A helical minibinder against a bacterial DUF1353 domain-containing protein

A tryptophan, with a phenylalanine beside it, projects from a helix of the target, a bacterial DUF1353 domain-containing protein. More aromatic rings lie on a neighbouring helix, and an 81-residue minibinder lays its two helices across this greasy surface. All structures and binding outcomes here come from prediction, and none has been measured.

Target sequence: MLAFGDNKTWITDKDMEYVIGKTSAKIVVPKGFVTDFASIPQFFWSFGLSPNGQYSRAAIIHDYLYWAQGCSRKQADRLLAIAMQESNVCFLVKWIVFYGVDWFGDGAWQSNAKEKAAGMPRVIPEPYSNLDNNPNVHWPEYRQKLIKEGVKDPVFDSSPPYCKYGDSTTVP

Starting binder: ESLEERIERLKRRMKRYQKELNALRDELMEAEIRARRSGDDGDRERVERLTEELRRFDRRSRRRMAATYVVLLALVALQAA

The two are predicted to dock like this:
């Protein structure tokens, strides 16, 4: 993960793969995915439960599922719980975070749908995903440059087969 | 007011908070797009104003909502017992 100059937005510098439990199914967060952890309710920052420290890998996966929107929102939330369990996140933290997204995640989900409809990219292709020529750039400004240059997201799978494992919070 | 009614009331309060937060974020996003496109000082000033409004809203509300969520979880745990 590489940080933008705003210190609140990050970009993946390689594909992040998560194999779900003992299945052959995996979630792949592609290289160039930009995350600000907005799929996790902001009031968690007040408890010291910021997603960028304790469960950051699971939170990145969840933010990606909230952007790709190939699964249902509820499936994405349960996959977060599964990923936290497999990352050895404390039992109490897992349930606190899960109920937060389960009960209050619709706003972030709907906001992402609006941004996607407006053509705002979040998975940045190879030449632009390299920030070496744009040190300390802030994500909002960089995103506007990408929009102006016609950069678009890839086509996301509309029903990836791993979504079914989000029908339960139990690790398969 | 029953335990179930209190739980739902607290959920509604938290949902209103999220809706207001997201509305401010959407407005800031739209302002940022406009300011980049135009380069106008007025548009940049609006971005600054909305950024500060969002920061104040978050500062004012975040601790209250955190406390509300703790109470909500406690009530849900009580209901399960």
């Amino acid at each position: 993960m590489l940080a933008f100059g705003d210190n609140k937005t990050w970009i993946t510098d390689k594909d992040m793969e998560y194999v779900i439990g003992k299945t052959s199914a995996k979630i792949v967060v592609p290289k160039g995915f930009v995350t600000d952890f907005a799929s996790i309710p902001q009031f968690f920052w007040s408890f010291g439960l910021s997603p960028n420290g304790q469960y950051s890998r699971a939170a990145i996966i969840h933010d990606y599922l909230y952007w790709a929107q190939g699964c249902s929102r509820k499936q994405a939330d349960r996959l977060l719980a599964i990923a936290m369990q497999e990352s050895n996140v404390c039992f109490l933290v897992k349930w606190i975070v899960f109920y937060g997204v389960d009960w209050f995640g619709d706003g972030a989900w709907q906001s992402n749908a609006k941004e996607k409809a407006a053509g705002m990219p979040r998975v940045i292709p190879e030449p632009y995903s390299n920030l070496d020529n744009n040190p300390n750039v802030h994500w909002p400004e960089y995103r506007q440059k990408l929009i102006k240059e016609g950069v678009k997201d890839p086509v996301f799978d509309s029903s990836p087969p791993y979504c079914k494992y989000g029908d339960s919070t139990t690790v398969p | 007011e029953s335990l179930e009614e209190r739980i739902e009331r607290l959920k509604r309060r938290m949902k209103r908070y999220q809706k207001e937060l997201n509305a401010l974020r959407d407005e800031l996003m739209e302002a940022e797009i406009r300011a980049r496109r135009s380069g106008d000082d007025g548009d940049r000033e609006r971005v600054e104003r909305l950024t500060e409004e969002l920061r104040r809203f978050d500062r004012r509300s975040r601790r209250r909502m955190a406390a509300t969520y703790v109470v909500l979880l406690a009530l849900v745990a009580l209901q399960a017992a």

Each step makes one or two swaps in the parent sequence, the best design so far, and is compared with it.

Step 1. R63E reverses a charge on the binder's second helix, where the arginine only grazes target S46. The ranking is essentially unchanged, and the parent sequence stays. The glutamate grazes S46 too, so this position is probably too peripheral for its charge to matter.

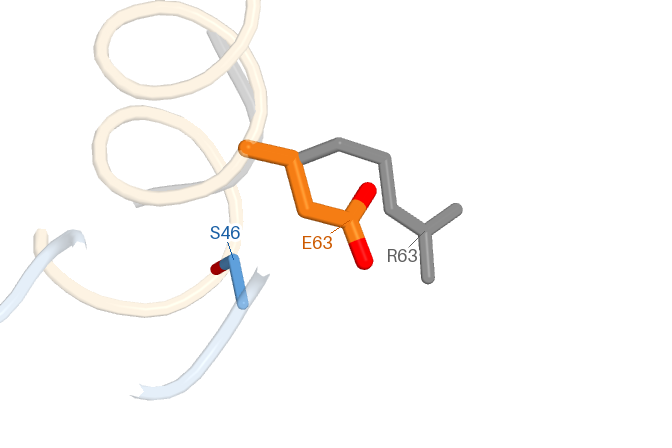
R63E near target S46, with the old side chain gray, the new one orange and target residues blue, as in all the close-ups. Dashes in these pictures mark polar contacts in a single prediction; a bond that most other predictions lack is treated as absent in the text.

Step 2. Y17F and Y69F each remove a hydroxyl. Binder Y17, on the first helix, leans on target F43. Y69, on the second, sits among target F43, F44, F47, I96, Y99, W103 and F104 and hydrogen-bonds to the backbone of I96 and G100. The double mutant is a far poorer predicted binder and is dropped. F17 has no lasting contact, while F69 stays among the rings but loses the hydrogen bonds and its contacts with F47, I96 and Y99. A hydroxyl anchored to the target backbone would plausibly be costly to lose, although the two swaps cannot be separated here.

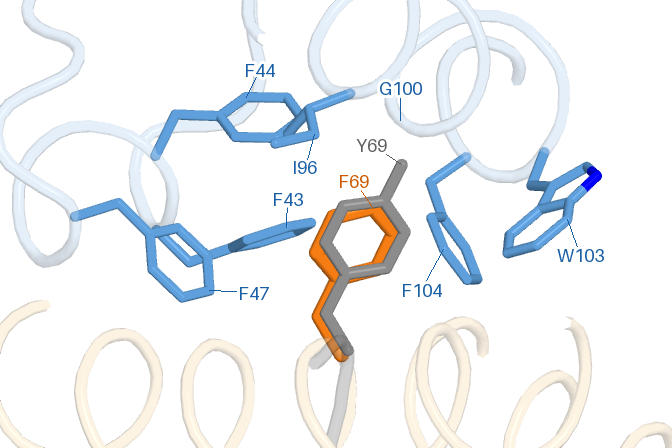
Y69F among target F43, F44, F47, I96, G100, W103 and F104.

Step 3. Y69D replaces that same enclosed, hydrogen-bonded tyrosine with a short acid. It ranks far lower and is discarded. The binder no longer has a reliable placement, so there are no new contacts to read. Presumably aspartate leaves the pocket unfilled and brings a charge into nonpolar surroundings.

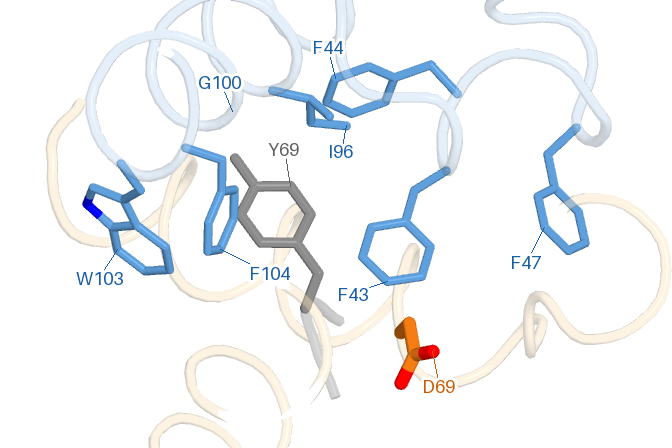
Y69D with target F43, F44, F47, I96, G100, W103 and F104.

Step 4. Q18I changes a first-helix glutamine that only brushes target P41, F43 and F104. This is a better predicted binder and becomes the parent sequence. The isoleucine rests against F104, and a hydrocarbon side chain likely suits that ring better than an amide does. Farther along, binder E32 gains a salt bridge to target K8, while binder L21 loses touch with target Q42.

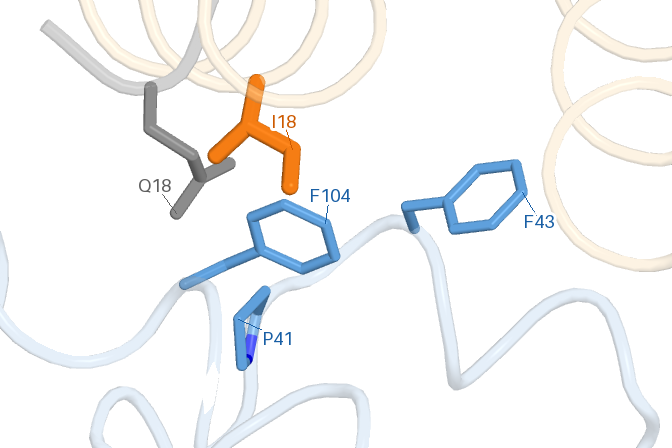
Q18I beside target P41, F43 and F104.

Step 5. R25K shortens a basic residue of the first helix that lies against target Q42. It ranks level with the parent sequence and is not adopted. The lysine hydrogen-bonds to Q42, suggesting that either long, basic side chain can serve this polar partner.

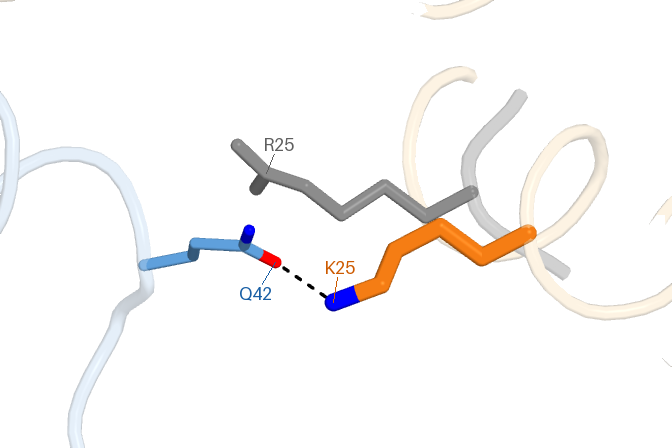
R25K next to target Q42.

Step 6. K15W and R36S come together on the first helix. Binder K15 lies against target F104, while R36 contacts target H138 and forms a salt bridge with E141. The pair ranks lower and is set aside. W15 still meets F104, but the binder shifts, placing S36 against target Q144 and I147. New contacts with target G107 and K114 appear, including a salt bridge from binder D26 to K114, while the bridges to E141 and K8 disappear. The missing arginine or the bulky tryptophan could each be responsible.

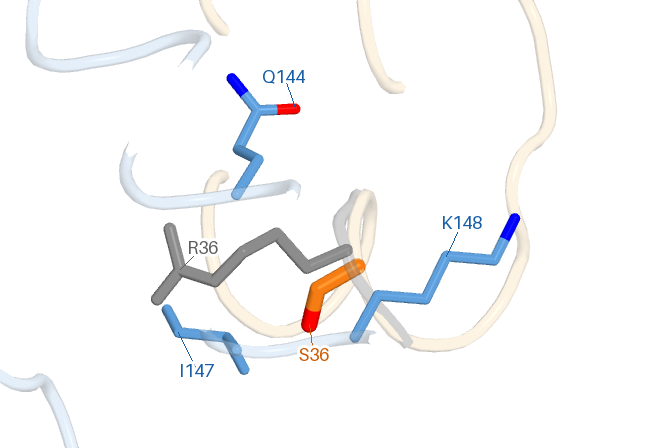
R36S with target Q144, I147 and K148, the old binder laid onto the new pose.

Step 7. I33G removes a first-helix side chain that rests on target P140. The design ranks higher, and the glycine is carried forward. G33 merely skims target E141, but binder R36 gains a hydrogen bond to target H138. Glycine usually destabilizes a helix, so one possible reading is that removing bulk lets the nearby arginine settle more favorably.

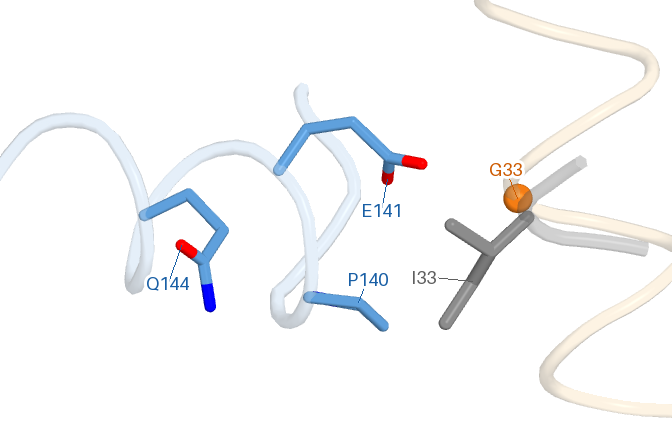
I33G near target P140, E141 and Q144.

Step 8. R62Y puts a ring on the second helix, where the arginine touches target S46. Predicted binding is about the same, so the arginine stays. The tyrosine contacts target F43 and S46 and hydrogen-bonds to the latter. Binder I18 also reaches target F44, while binder A66 loses target F47; these gains and losses may simply cancel.

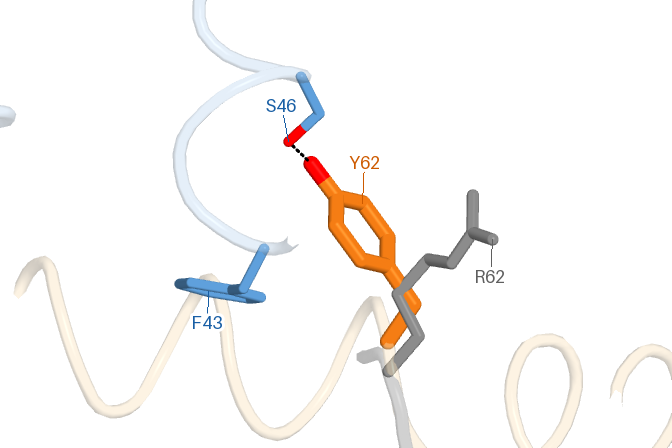
R62Y beside target F43 and S46.

Step 9. R25V and E32H alter two polar contacts of the first helix: R25 now hydrogen-bonds to target Q42, and E32 forms the salt bridge with target K8. The result is a poorer predicted binder, and neither swap is kept. Valine scarcely reaches Q42 and cannot hydrogen-bond through its side chain, and histidine finds no stable partner. Either loss could explain the decline.

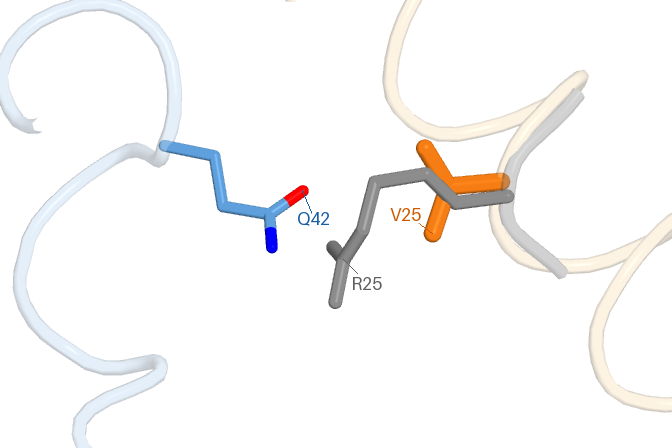
R25V opposite target Q42.

Step 10. Y17K exchanges the binder tyrosine lying against target F43 for a flexible, charged side chain. The variant ranks lower, and the tyrosine is retained. Lysine makes no consistent contact, and new contacts from binder I18 to F43 and binder Y69 to target G100 apparently do not compensate. Since phenylalanine also lost contact here in step 2, a ring alone may not be enough.

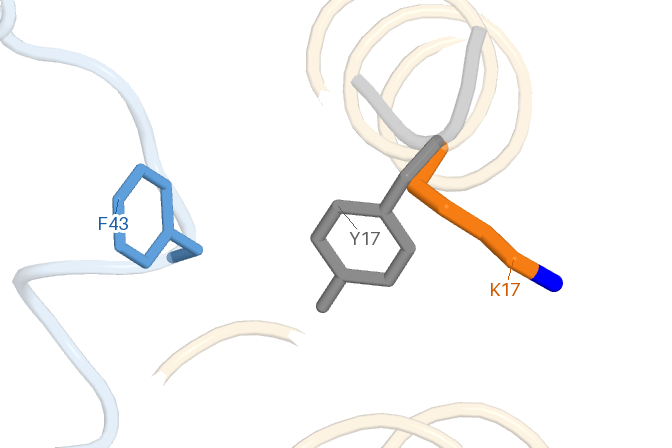
Y17K near target F43.

Step 11. L21Q and A66V change one residue on each helix. In the current parent sequence, L21 touches target Q42 and A66 touches target F43 and F47. Together the swaps give a better predicted binder, and both are carried forward. Q21 only brushes Q42 and F43, while V66 contacts F43 but no longer F47. Valine may fit the ring more snugly, but the contacts do not clearly explain the gain, and neither swap can be credited alone.

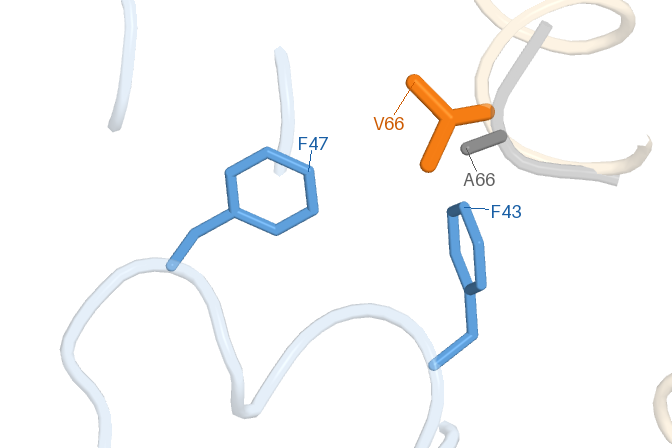
A66V with target F43 and F47.

Step 12. M29Y replaces a first-helix methionine that has no regular partner on the target. The ranking hardly moves, and the parent sequence stands. The tyrosine hydrogen-bonds to target D6 and lies against K8 and P140. Such contacts at the rim, perhaps still exposed to water, need not improve a prediction.

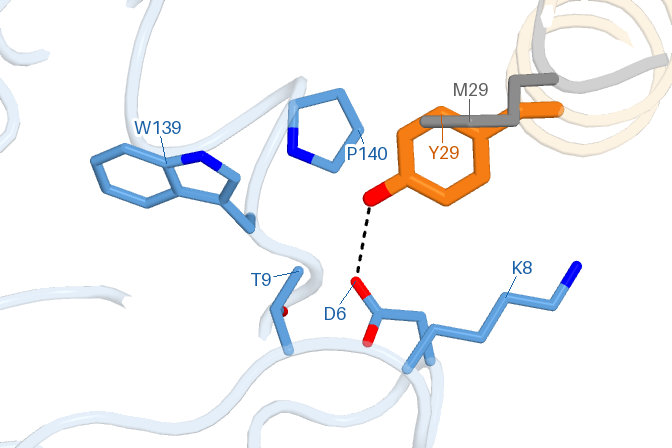
M29Y with target D6, K8, T9, W139 and P140.

Step 13. D26N neutralizes a first-helix aspartate that makes no sustained contact with the target. It is an equivalent predicted binder and is not taken up. The asparagine finds no partner either, as expected for a position clear of the interface.

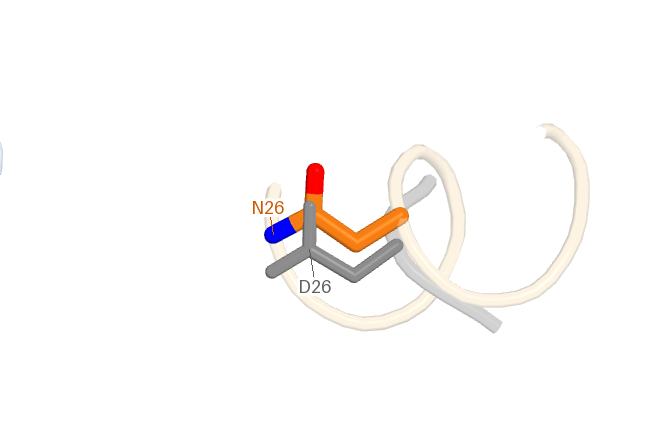
D26N, with no target residue close enough to be drawn.

Step 14. L73F and V76Y introduce rings on the second helix, where L73 contacts target Y99 and W103 and V76 contacts W103. This design ranks lower, so both aliphatic residues stay. F73 keeps Y99 but loses W103, while Y76 touches both. The larger side chains may crowd each other around the tryptophan, though their separate effects are unknown.

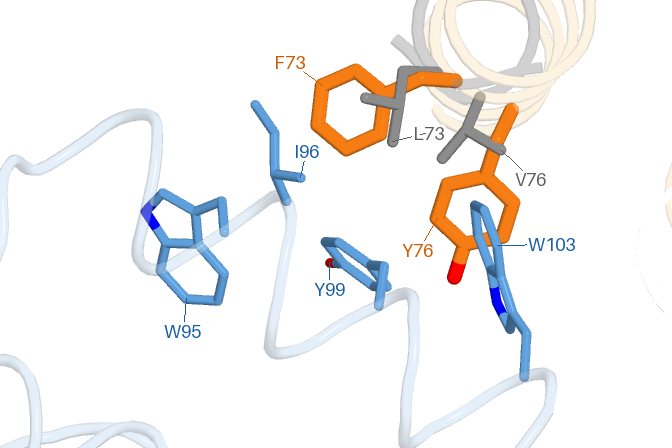
L73F and V76Y against target W95, I96, Y99 and W103.

Step 15. Y17K is tried again, now in a parent sequence carrying Q21 and V66, with the tyrosine still against target F43. It is a poorer predicted binder and is rejected. The lysine again fails to engage the target, and the same result in both backgrounds supports a real contribution from Y17 to the predicted interface.

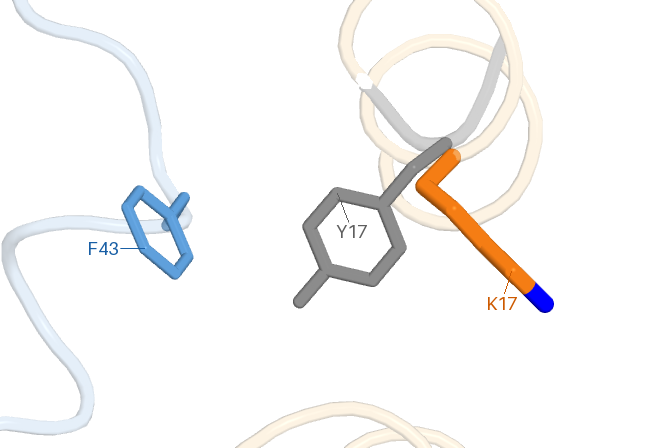
Y17K beside target F43.

The best design overall comes from step 11 and carries Q18I, L21Q, I33G and A66V. It ranks far higher than the starting binder, and its interface is predicted with confidence.

Final binder: ESLEERIERLKRRMKRYIKEQNALRDELMEAEGRARRSGDDGDRERVERLTEELRRFDRRSRRRMVATYVVLLALVALQAA

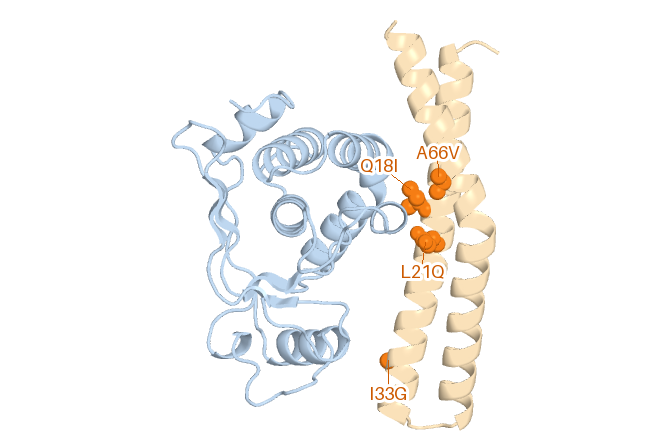
The final complex, with the target pale blue, the binder pale orange and side chains that differ from the start as orange spheres.

The predictions favor a tyrosine at binder position 69, with its ring among target F43, F44, W103 and F104 and hydrogen bonds to the backbone of I96 and G100. Around it they favor nonpolar cover: binder M14, Y17, M65 and V66 against target F43, I18 against P41 and F104, and aliphatic L72, L73 and V76 around W103. Binder K11 and K15 border this patch.

Beyond it, the favored design uses polar side chains: arginine or lysine at 25 for target Q42, E32 for target K8, and R36 and R37 for target E141, with R36 also bonding to H138. Glycine is preferred to isoleucine at 33, and Q21 is supported only together with V66. Binder positions 26, 29, 62 and 63 are indifferent to the swaps tried. The predictions argue against aspartate at 69, lysine at 17, removing both tyrosine hydroxyls, and placing rings at both 73 and 76, as well as against the paired swaps that sacrifice the salt bridges to target K8 and E141.